The target is acylphosphatase from Cyanobacteriota: MERPDPASQQRLERWQLIVRGRVQGVGYRAACCQKARELDLNGWVRNRPDGSVEVQAEGAMHKLTELRLWCERGPQGAGVHSVSHSQLAPSREDWFEIRR

The starting design is a 77-residue minibinder: SPTLSAELRRKGDKIIVTVTVDGEEKKIEVELKSDYQFGYIDDDLFYYVFYDNKGVPKASVARLDGNNITFVTVELR

Structure prediction before any mutation:
């Protein structure tokens, strides 16, 4: 199955994703960072004090969509309860990292 | 506004994902031989079928509508 034409998704978008569930201590941040880099997305992922994982990612909308969908499962061993997203203004970062 | 919905049904060795967009149904047959399958229905519809950590089949579907995007996640009942 072919992916959509990237040219139709040229605008730079930035999303905040909040992933809730059993998502800390299960390798979520490392897996998310790897997936985001495979998708050519920039931004970061961190653990929040409330037990959730926060992802901020920017890039093409269809790549953000793939990451958001991946987040519903996460790495093996994660128990994802919910994923929510909101739109942010782009920060124009040029890499993806794990952040404190 | 119209609308994105989905449902899952098992048929033998396959999971059938029925996606309804603005009243039009589209069906995808997925053979659950792996932990997940990501794919596109068309330029504006994306799906991700997977087993959650409890072994329950789920589907997440995304629709791109102009600059907006809608998500729905459903599970096999």
């Amino acid at each position: 199955m072919e992916r959509p034409d990237p040219a139709s998704q040229q605008r730079l978008e930035r999303w905040q994703l909040i992933v809730r569930g059993r998502v800390q201590g299960v390798g979520y941040r490392a897996a998310c960072c790897q997936k985001a880099r495979e998708l050519d997305l920039n931004g970061w992922v961190r653990n929040r004090p409330d037990g959730s994982v926060e992802v901020q990612a920017e890039g093409a909308m269809h790549k953000l969509t793939e990451l958001r969908l991946w987040c519903e499962r996460g790495p093996q061993g994660a128990g994802v309860h919910s994923v929510s997203h909101s739109q942010l203004a782009p920060s124009r970062e040029d890499w993806f990292e794990i952040r404190r | 506004s119209p609308t994105l919905s989905a449902e899952l049904r098992r048929k033998g060795d396959k999971i059938i994902v029925t996606v309804t967009v603005d009243g039009e149904e589209k069906k995808i047959e997925v053979e659950l031989k792996s932990d997940y399958q990501f794919g596109y229905i068309d330029d504006d519809l994306f799906y991700y079928v997977f087993y959650d950590n409890k072994g329950v089949p789920k589907a997440s579907v995304a629709r791109l509508d102009g600059n907006n995007i809608t998500f729905v996640t459903v599970e096999l009942r």

The site centers on a helical stretch of the target from M61 to R73, bordered by strand residues W15 and H85 and a loop containing A78. The binder covers it mainly with side chains from its strands. Binder F38, Y48, A62 and F71 surround target L69, while binder F46, L64 and I69 lie toward the M61 end and binder F50 and S60 meet target E72. From the binder's loops, D35 forms a salt bridge with target R73 and N53 touches target A78.

The structures and binding outcomes described here are all computed, not measured. Each mutant is built from and compared with the template, meaning the best design so far.

What happens when F50L puts leucine in place of a ring on binder strand 5? The mutation is computed to be unfavorable, and the starting design remains the template. F50 lies against target E72 and R73, whose long side chains offer nonpolar stems to a flat ring. Leucine may cover those stems less well, although the mutant cannot be placed reliably enough to tell.

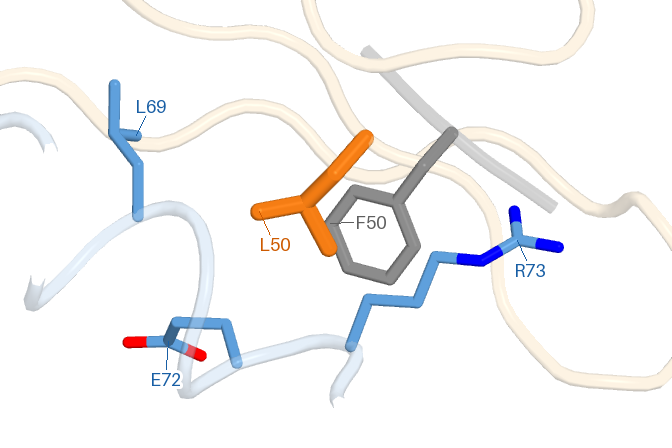
Binder mutation F50L, with the old side chain in gray, the new one in orange, and target L69, E72 and R73 in blue. In every panel, a dashed line is a polar contact in that particular model; a bond that most other predictions lack is treated as absent in the text.

How does N53W/L64I fare, enlarging a loop residue and reshaping one on strand 6? The pair is computed to be favorable and becomes the template. Binder N53 touched target A78, whereas W53 rests on G79, where the absence of a side chain can let a ring approach the backbone. Binder I64 keeps leucine's contact with target M61 and adds H62. Either mutation, or both, could supply the gain.

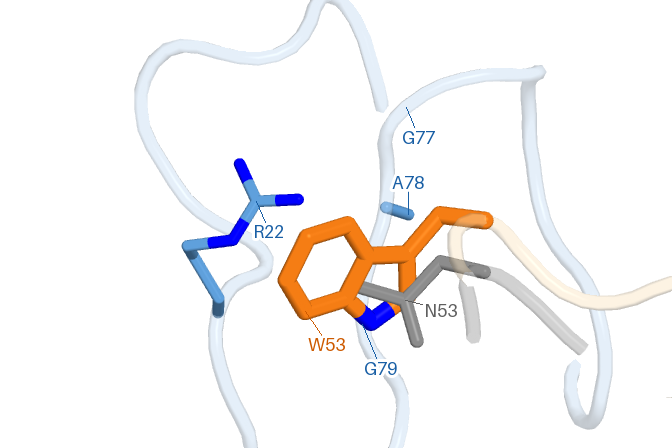
Binder mutation N53W beside target R22, G77, A78 and G79.

What does F50A/Y51R do on strand 5? It is computed to be strongly unfavorable and is set aside. Alanine removes the ring that covered target E72 and R73, while arginine replaces a tyrosine that only grazed R73. Lost packing and repulsion between positive charges are both plausible, but the prediction gives no dependable arrangement in which to check them.

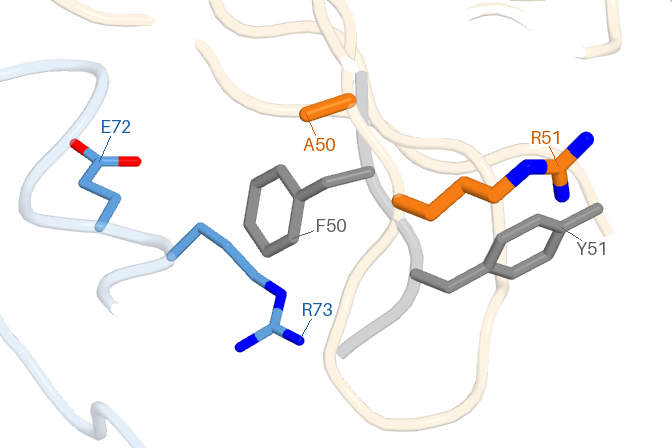
Binder mutations F50A/Y51R with target E72 and R73.

And if S60Y places a tyrosine on strand 6? The computed effect is strongly unfavorable, so serine stays. Binder S60 sits against target E72, and with tyrosine there the binder has no well-defined position on the target. A reasonable inference is that the space between sheet and helix is too tight here for a ring.

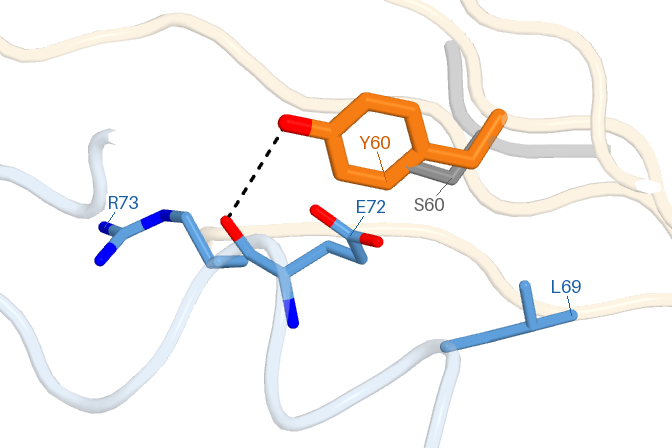
Binder mutation S60Y near target L69, E72 and R73.

How does F50V/A59I, with two beta-branched side chains, compare with the template? This mutant is computed to be strongly unfavorable and is dropped. Valine is probably too short to span target E72 and R73 as F50 does. Binder A59 has no consistent target contact, though isoleucine there might disturb the binder's own packing. The mutant's placement is uncertain, and the two effects cannot be separated.

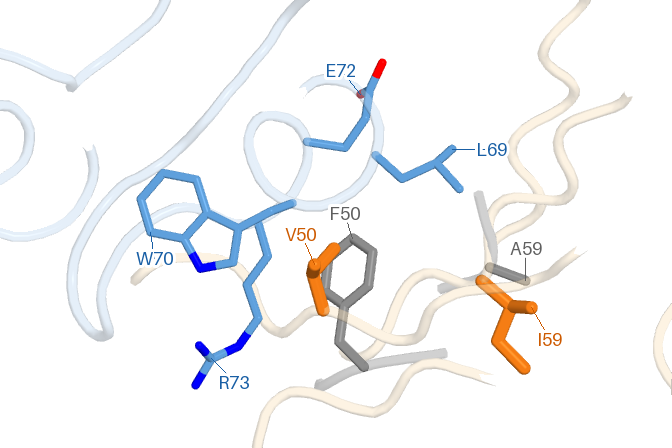
Binder mutations F50V/A59I, overlaid on the template's pose, with target L69, W70, E72 and R73.

What follows from F71W, a larger aromatic on strand 7? The change is computed to be unfavorable, and the template keeps phenylalanine. Binder F71 nestles among target W15, T65, R68, L69 and H85, where helix meets sheet. No trustworthy fit emerges for tryptophan, which suggests that its double ring is the wrong size or shape for this pocket.

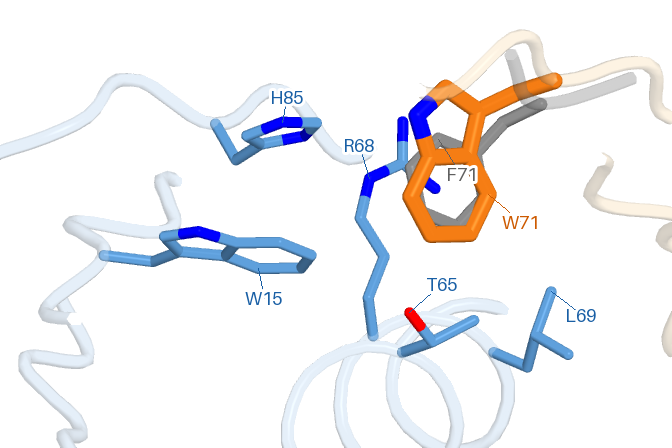
Binder mutation F71W amid target W15, T65, R68, L69 and H85.

What is the effect of D44N, which neutralizes a binder loop residue? It is computed to be favorable, and N44 enters the template. D44 only brushes target H62, and N44 has no consistent partner in this mutant. The mutation removes a negative charge with little change in shape, but the contacts do not explain the gain.

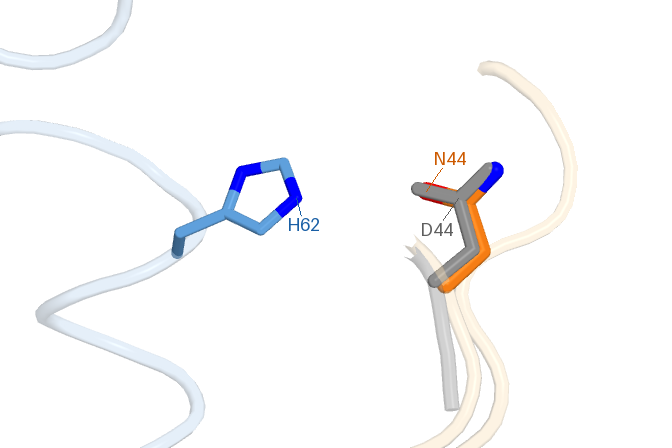
Binder mutation D44N next to target H62.

How does strand 7 respond to I69L/F71W? The combination is computed to be strongly unfavorable, and neither mutation is kept. In the template, binder I69 touches target W15 and M61, next to the pocket holding binder F71; the mutant's contacts are too uncertain to read. F71W was already a setback alone, so leucine evidently fails to rescue it and may add a mismatch of its own.

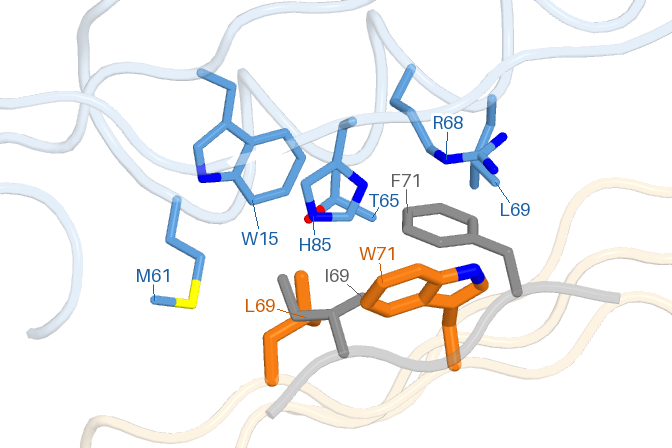
Binder mutations I69L/F71W with target W15, M61, T65, R68, L69 and H85.

What if F71D brings an acid within reach of target R68? The outcome is computed to be strongly unfavorable, leaving the template unchanged. D71 does form a salt bridge with R68, but gives up the ring's contacts with target W15, T65, L69 and H85. Elsewhere, binder F46 loses target L69 and binder S60 loses target E72. An ion pair seems a poor trade for a filled, largely nonpolar pocket.

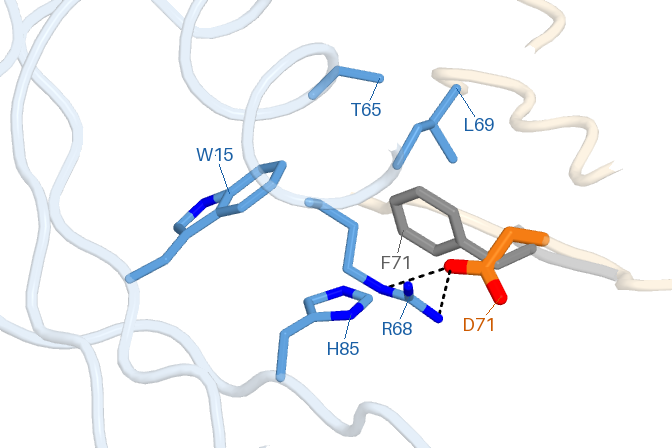
Binder mutation F71D among target W15, T65, R68, L69 and H85.

How does Y48E perform, with glutamate on strand 5 near target R73? It is computed to be strongly unfavorable and is not retained. Binder Y48 lies against target L69, W70 and R73. E48 still touches L69, hydrogen bonds to the W70 backbone and pairs with R73, while binder N44 and N67 gain hydrogen bonds to target H62 and R11, respectively. These polar contacts probably fail to repay the cost of drawing a charge out of water and setting it beside L69.

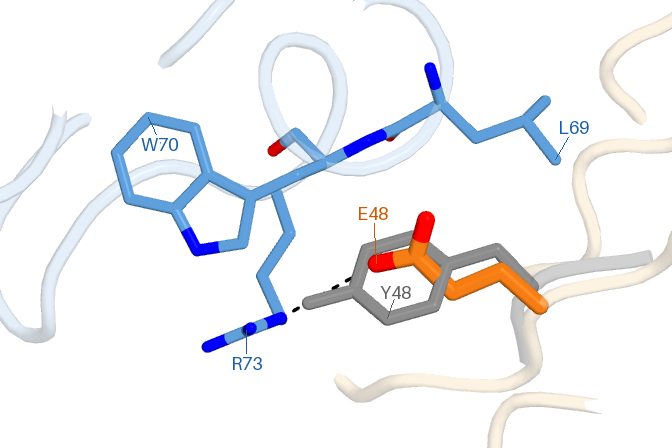
Binder mutation Y48E facing target L69, W70 and R73.

What comes of W53D in the binder loop at the edge of the site? The substitution is computed to be unfavorable, so tryptophan remains. In this template W53 touches target A78 and G79. D53 keeps both and adds a salt bridge to target R22, but binder F46 loses target L69. That loss, or the smaller surface of aspartate, may offset the bridge in this background.

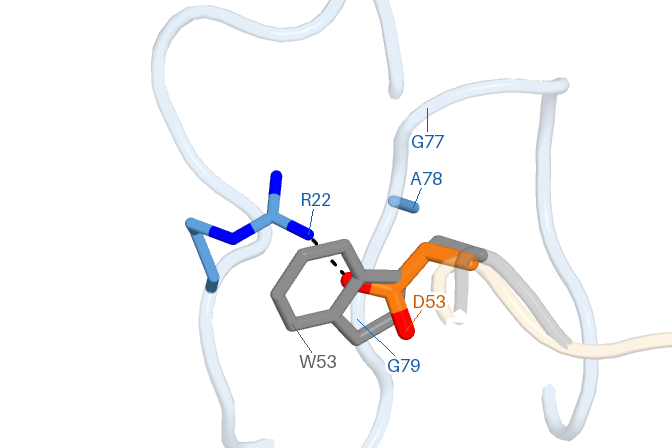
Binder mutation W53D alongside target R22, G77, A78 and G79.

Where does I69V rank, with one carbon trimmed from strand 7? It is computed to be favorable and gives the next template. Binder V69 touches target W15 and M61, just as isoleucine did, while binder N44 gains a hydrogen bond to target H62 and binder N67 gains one to target R11. The smaller side chain may let nearby loops settle, although those same bonds appeared with Y48E and cannot guarantee a gain.

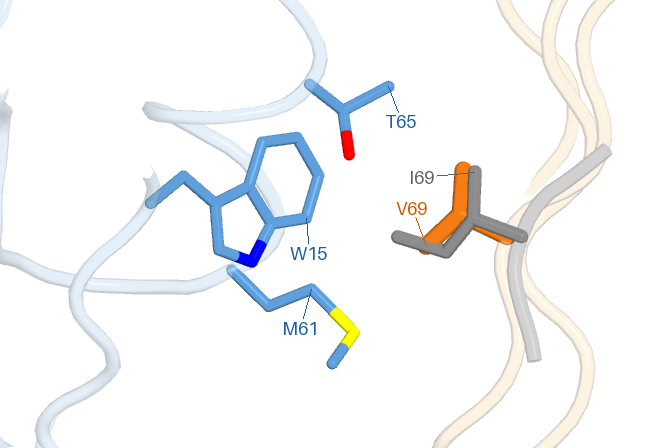
Binder mutation I69V with target W15, M61 and T65.

What happens when F46M/Y48L exchanges two rings on strand 5 for nonaromatic, hydrophobic side chains? Together they are computed to be favorable, and both join the template. M46 keeps target H62 and T65 but releases L69, while L48 keeps L69 but releases W70 and R73. A binder loop takes up the vacated surface, with D35 now lying against target R73 and Y36 against target W70. Slimmer side chains may make room for this loop, though neither mutation can be credited alone.

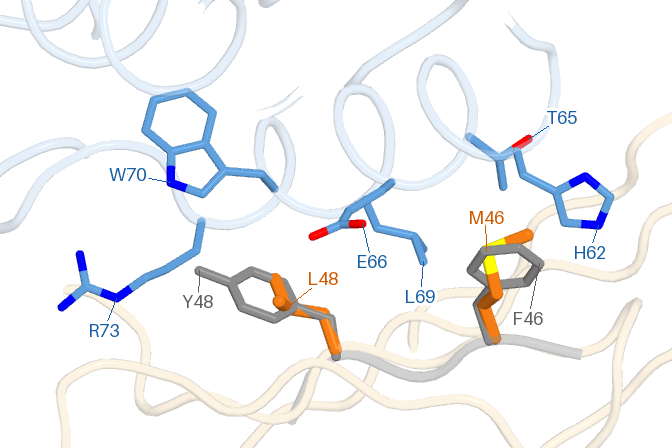
Binder mutations F46M/Y48L across from target H62, T65, E66, L69, W70 and R73.

How does S60E, a longer polar side chain on strand 6, turn out? Its computed effect is unfavorable, and the template retains serine. Binder S60 touches target E72; E60 also reaches target L69, but brings its negative charge close to that of E72. Repulsion, perhaps with some crowding, probably outweighs the added packing.

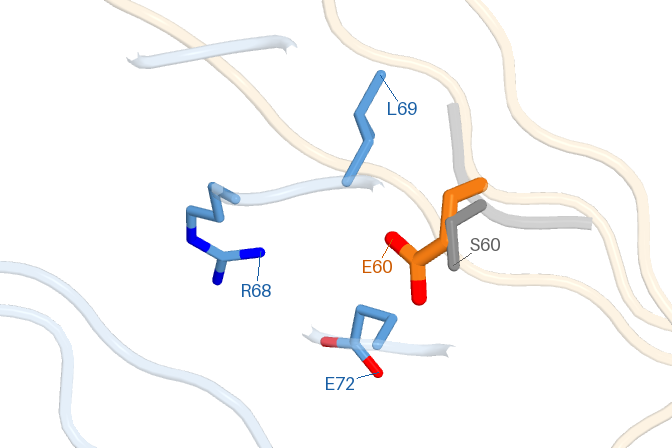
Binder mutation S60E beside target R68, L69 and E72.

What results when F38D/L48R introduces opposite charges on strands 4 and 5? This mutant is computed to be strongly unfavorable and is discarded. Binder F38 covered target E66 and L69, whereas D38 makes no lasting contact. R48 keeps target L69 and reaches W70, but approaches the positive charge of target K35. Binder Y36 also loses target W70 and R73. A new hydrogen bond from binder Y40 to target E66 and contact between binder M46 and target L69 apparently cannot make up for the repulsion and lost nonpolar cover.

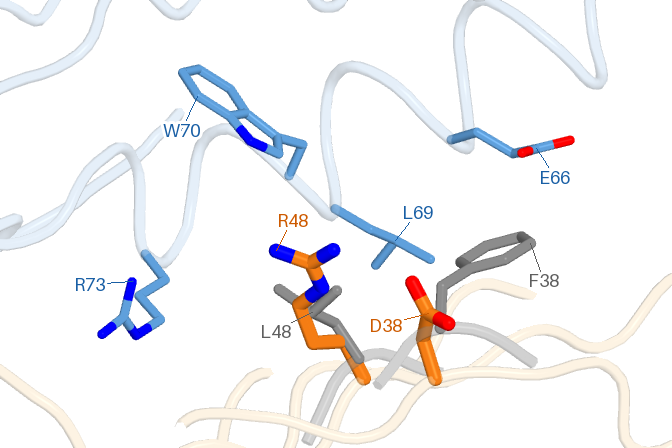
Binder mutations F38D/L48R with target E66, L69, W70 and R73.

What about Y47A/F50I on strand 5? The pair is computed to be unfavorable, so the template stands. Binder position 47 only skims target L69 with either side chain, while I50 holds target R73 but loses E72. Binder M46 gains target E66 and L69, yet binder Y36, S60 and V69 lose target W70, E72 and M61, respectively. The result fits a preference for a ring at position 50, although removing Y47 may also matter.

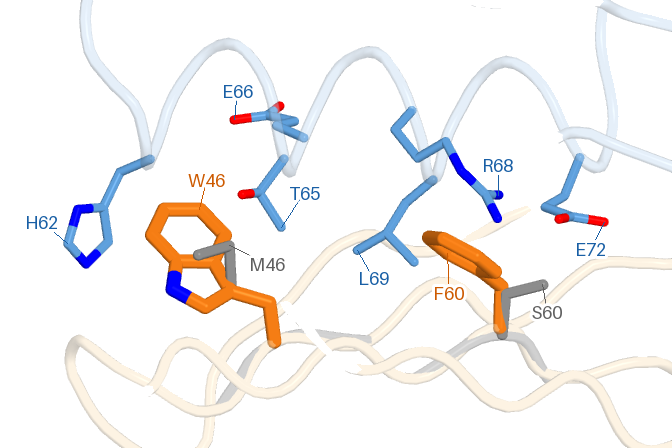
Binder mutation F50I near target E72 and R73.

How does W53D/D65N behave, adding an acid in a loop and removing one from strand 6? It is computed to be roughly neutral, and the template is kept. Binder W53 here touches target G79, while D53 touches A78 and G79 and again pairs with target R22. Binder position 65 has no regular target contact before or after. W53D alone was unfavorable earlier, and the difference could come from D65N or from the intervening changes to the template.

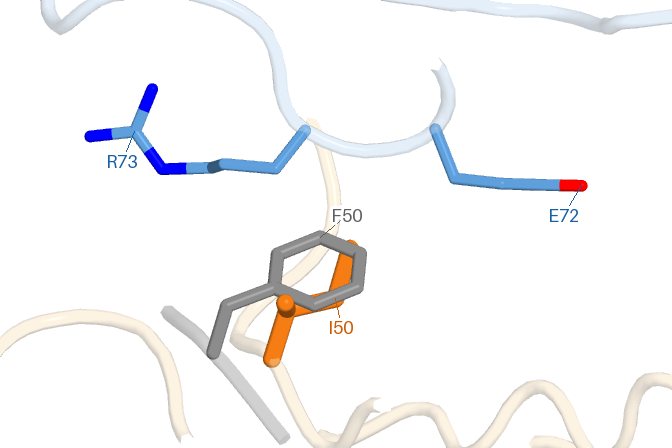
Binder mutation F50I with target E72 and R73.



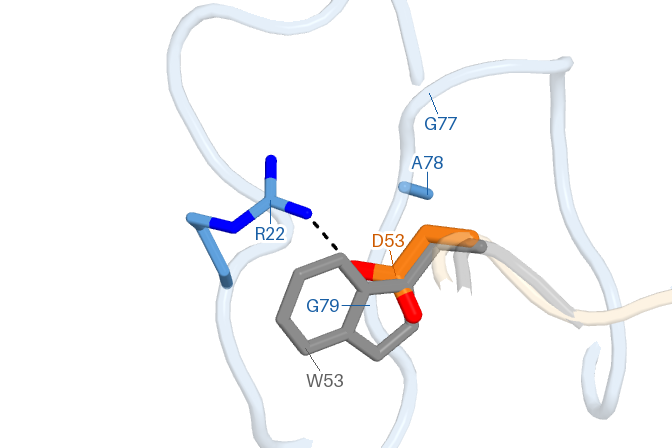
Binder mutation W53D with target R22, G77, A78 and G79.

The best design overall is the template carrying D44N/F46M/Y48L/N53W/L64I/I69V, a set computed to be strongly favorable relative to the start: SPTLSAELRRKGDKIIVTVTVDGEEKKIEVELKSDYQFGYIDDNLMYLVFYDWKGVPKASVARIDGNNVTFVTVELR

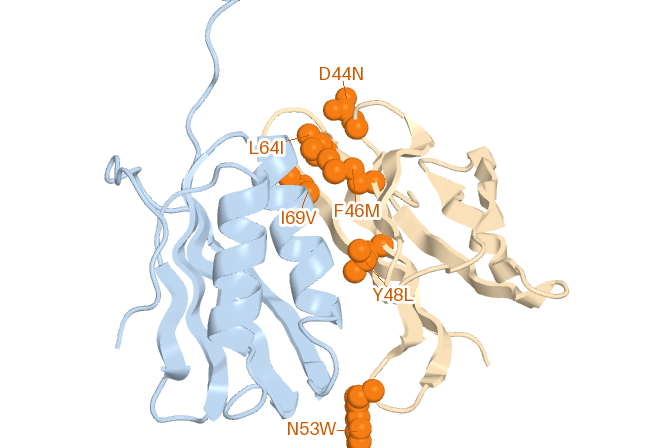
The whole final complex, with the target in pale blue, the binder in pale orange, and side chains that differ from the start as orange spheres.

The final interface is predicted with confidence, and the predictions favor a nonpolar center around target L69, supplied by binder F38, L48, A62 and F71. Of the side chains tried, phenylalanine is preferred both at binder position 71, in the pocket lined by target W15 and H85, and at position 50, across target E72 and R73. Binder position 60 does best as a small, uncharged serine.

Moderately sized hydrophobic residues suit the adjoining surface: binder M46 in combination with L48, and V69 against target W15 and M61. At the rim, the predictions favor binder W53 over target G79 together with I64 by target M61 and H62, and a neutral N44 near that same histidine. Binder D35 and Y36 complete the interface around target R73, with Y36 also covering target W70 and hydrogen bonding to K35.

The predictions argue against shrinking binder F50, enlarging F71, or putting a ring or an acid at position 60. They also disfavor the mutants that bring charge into the center at binder positions 38, 48 and 71, even where a salt bridge forms.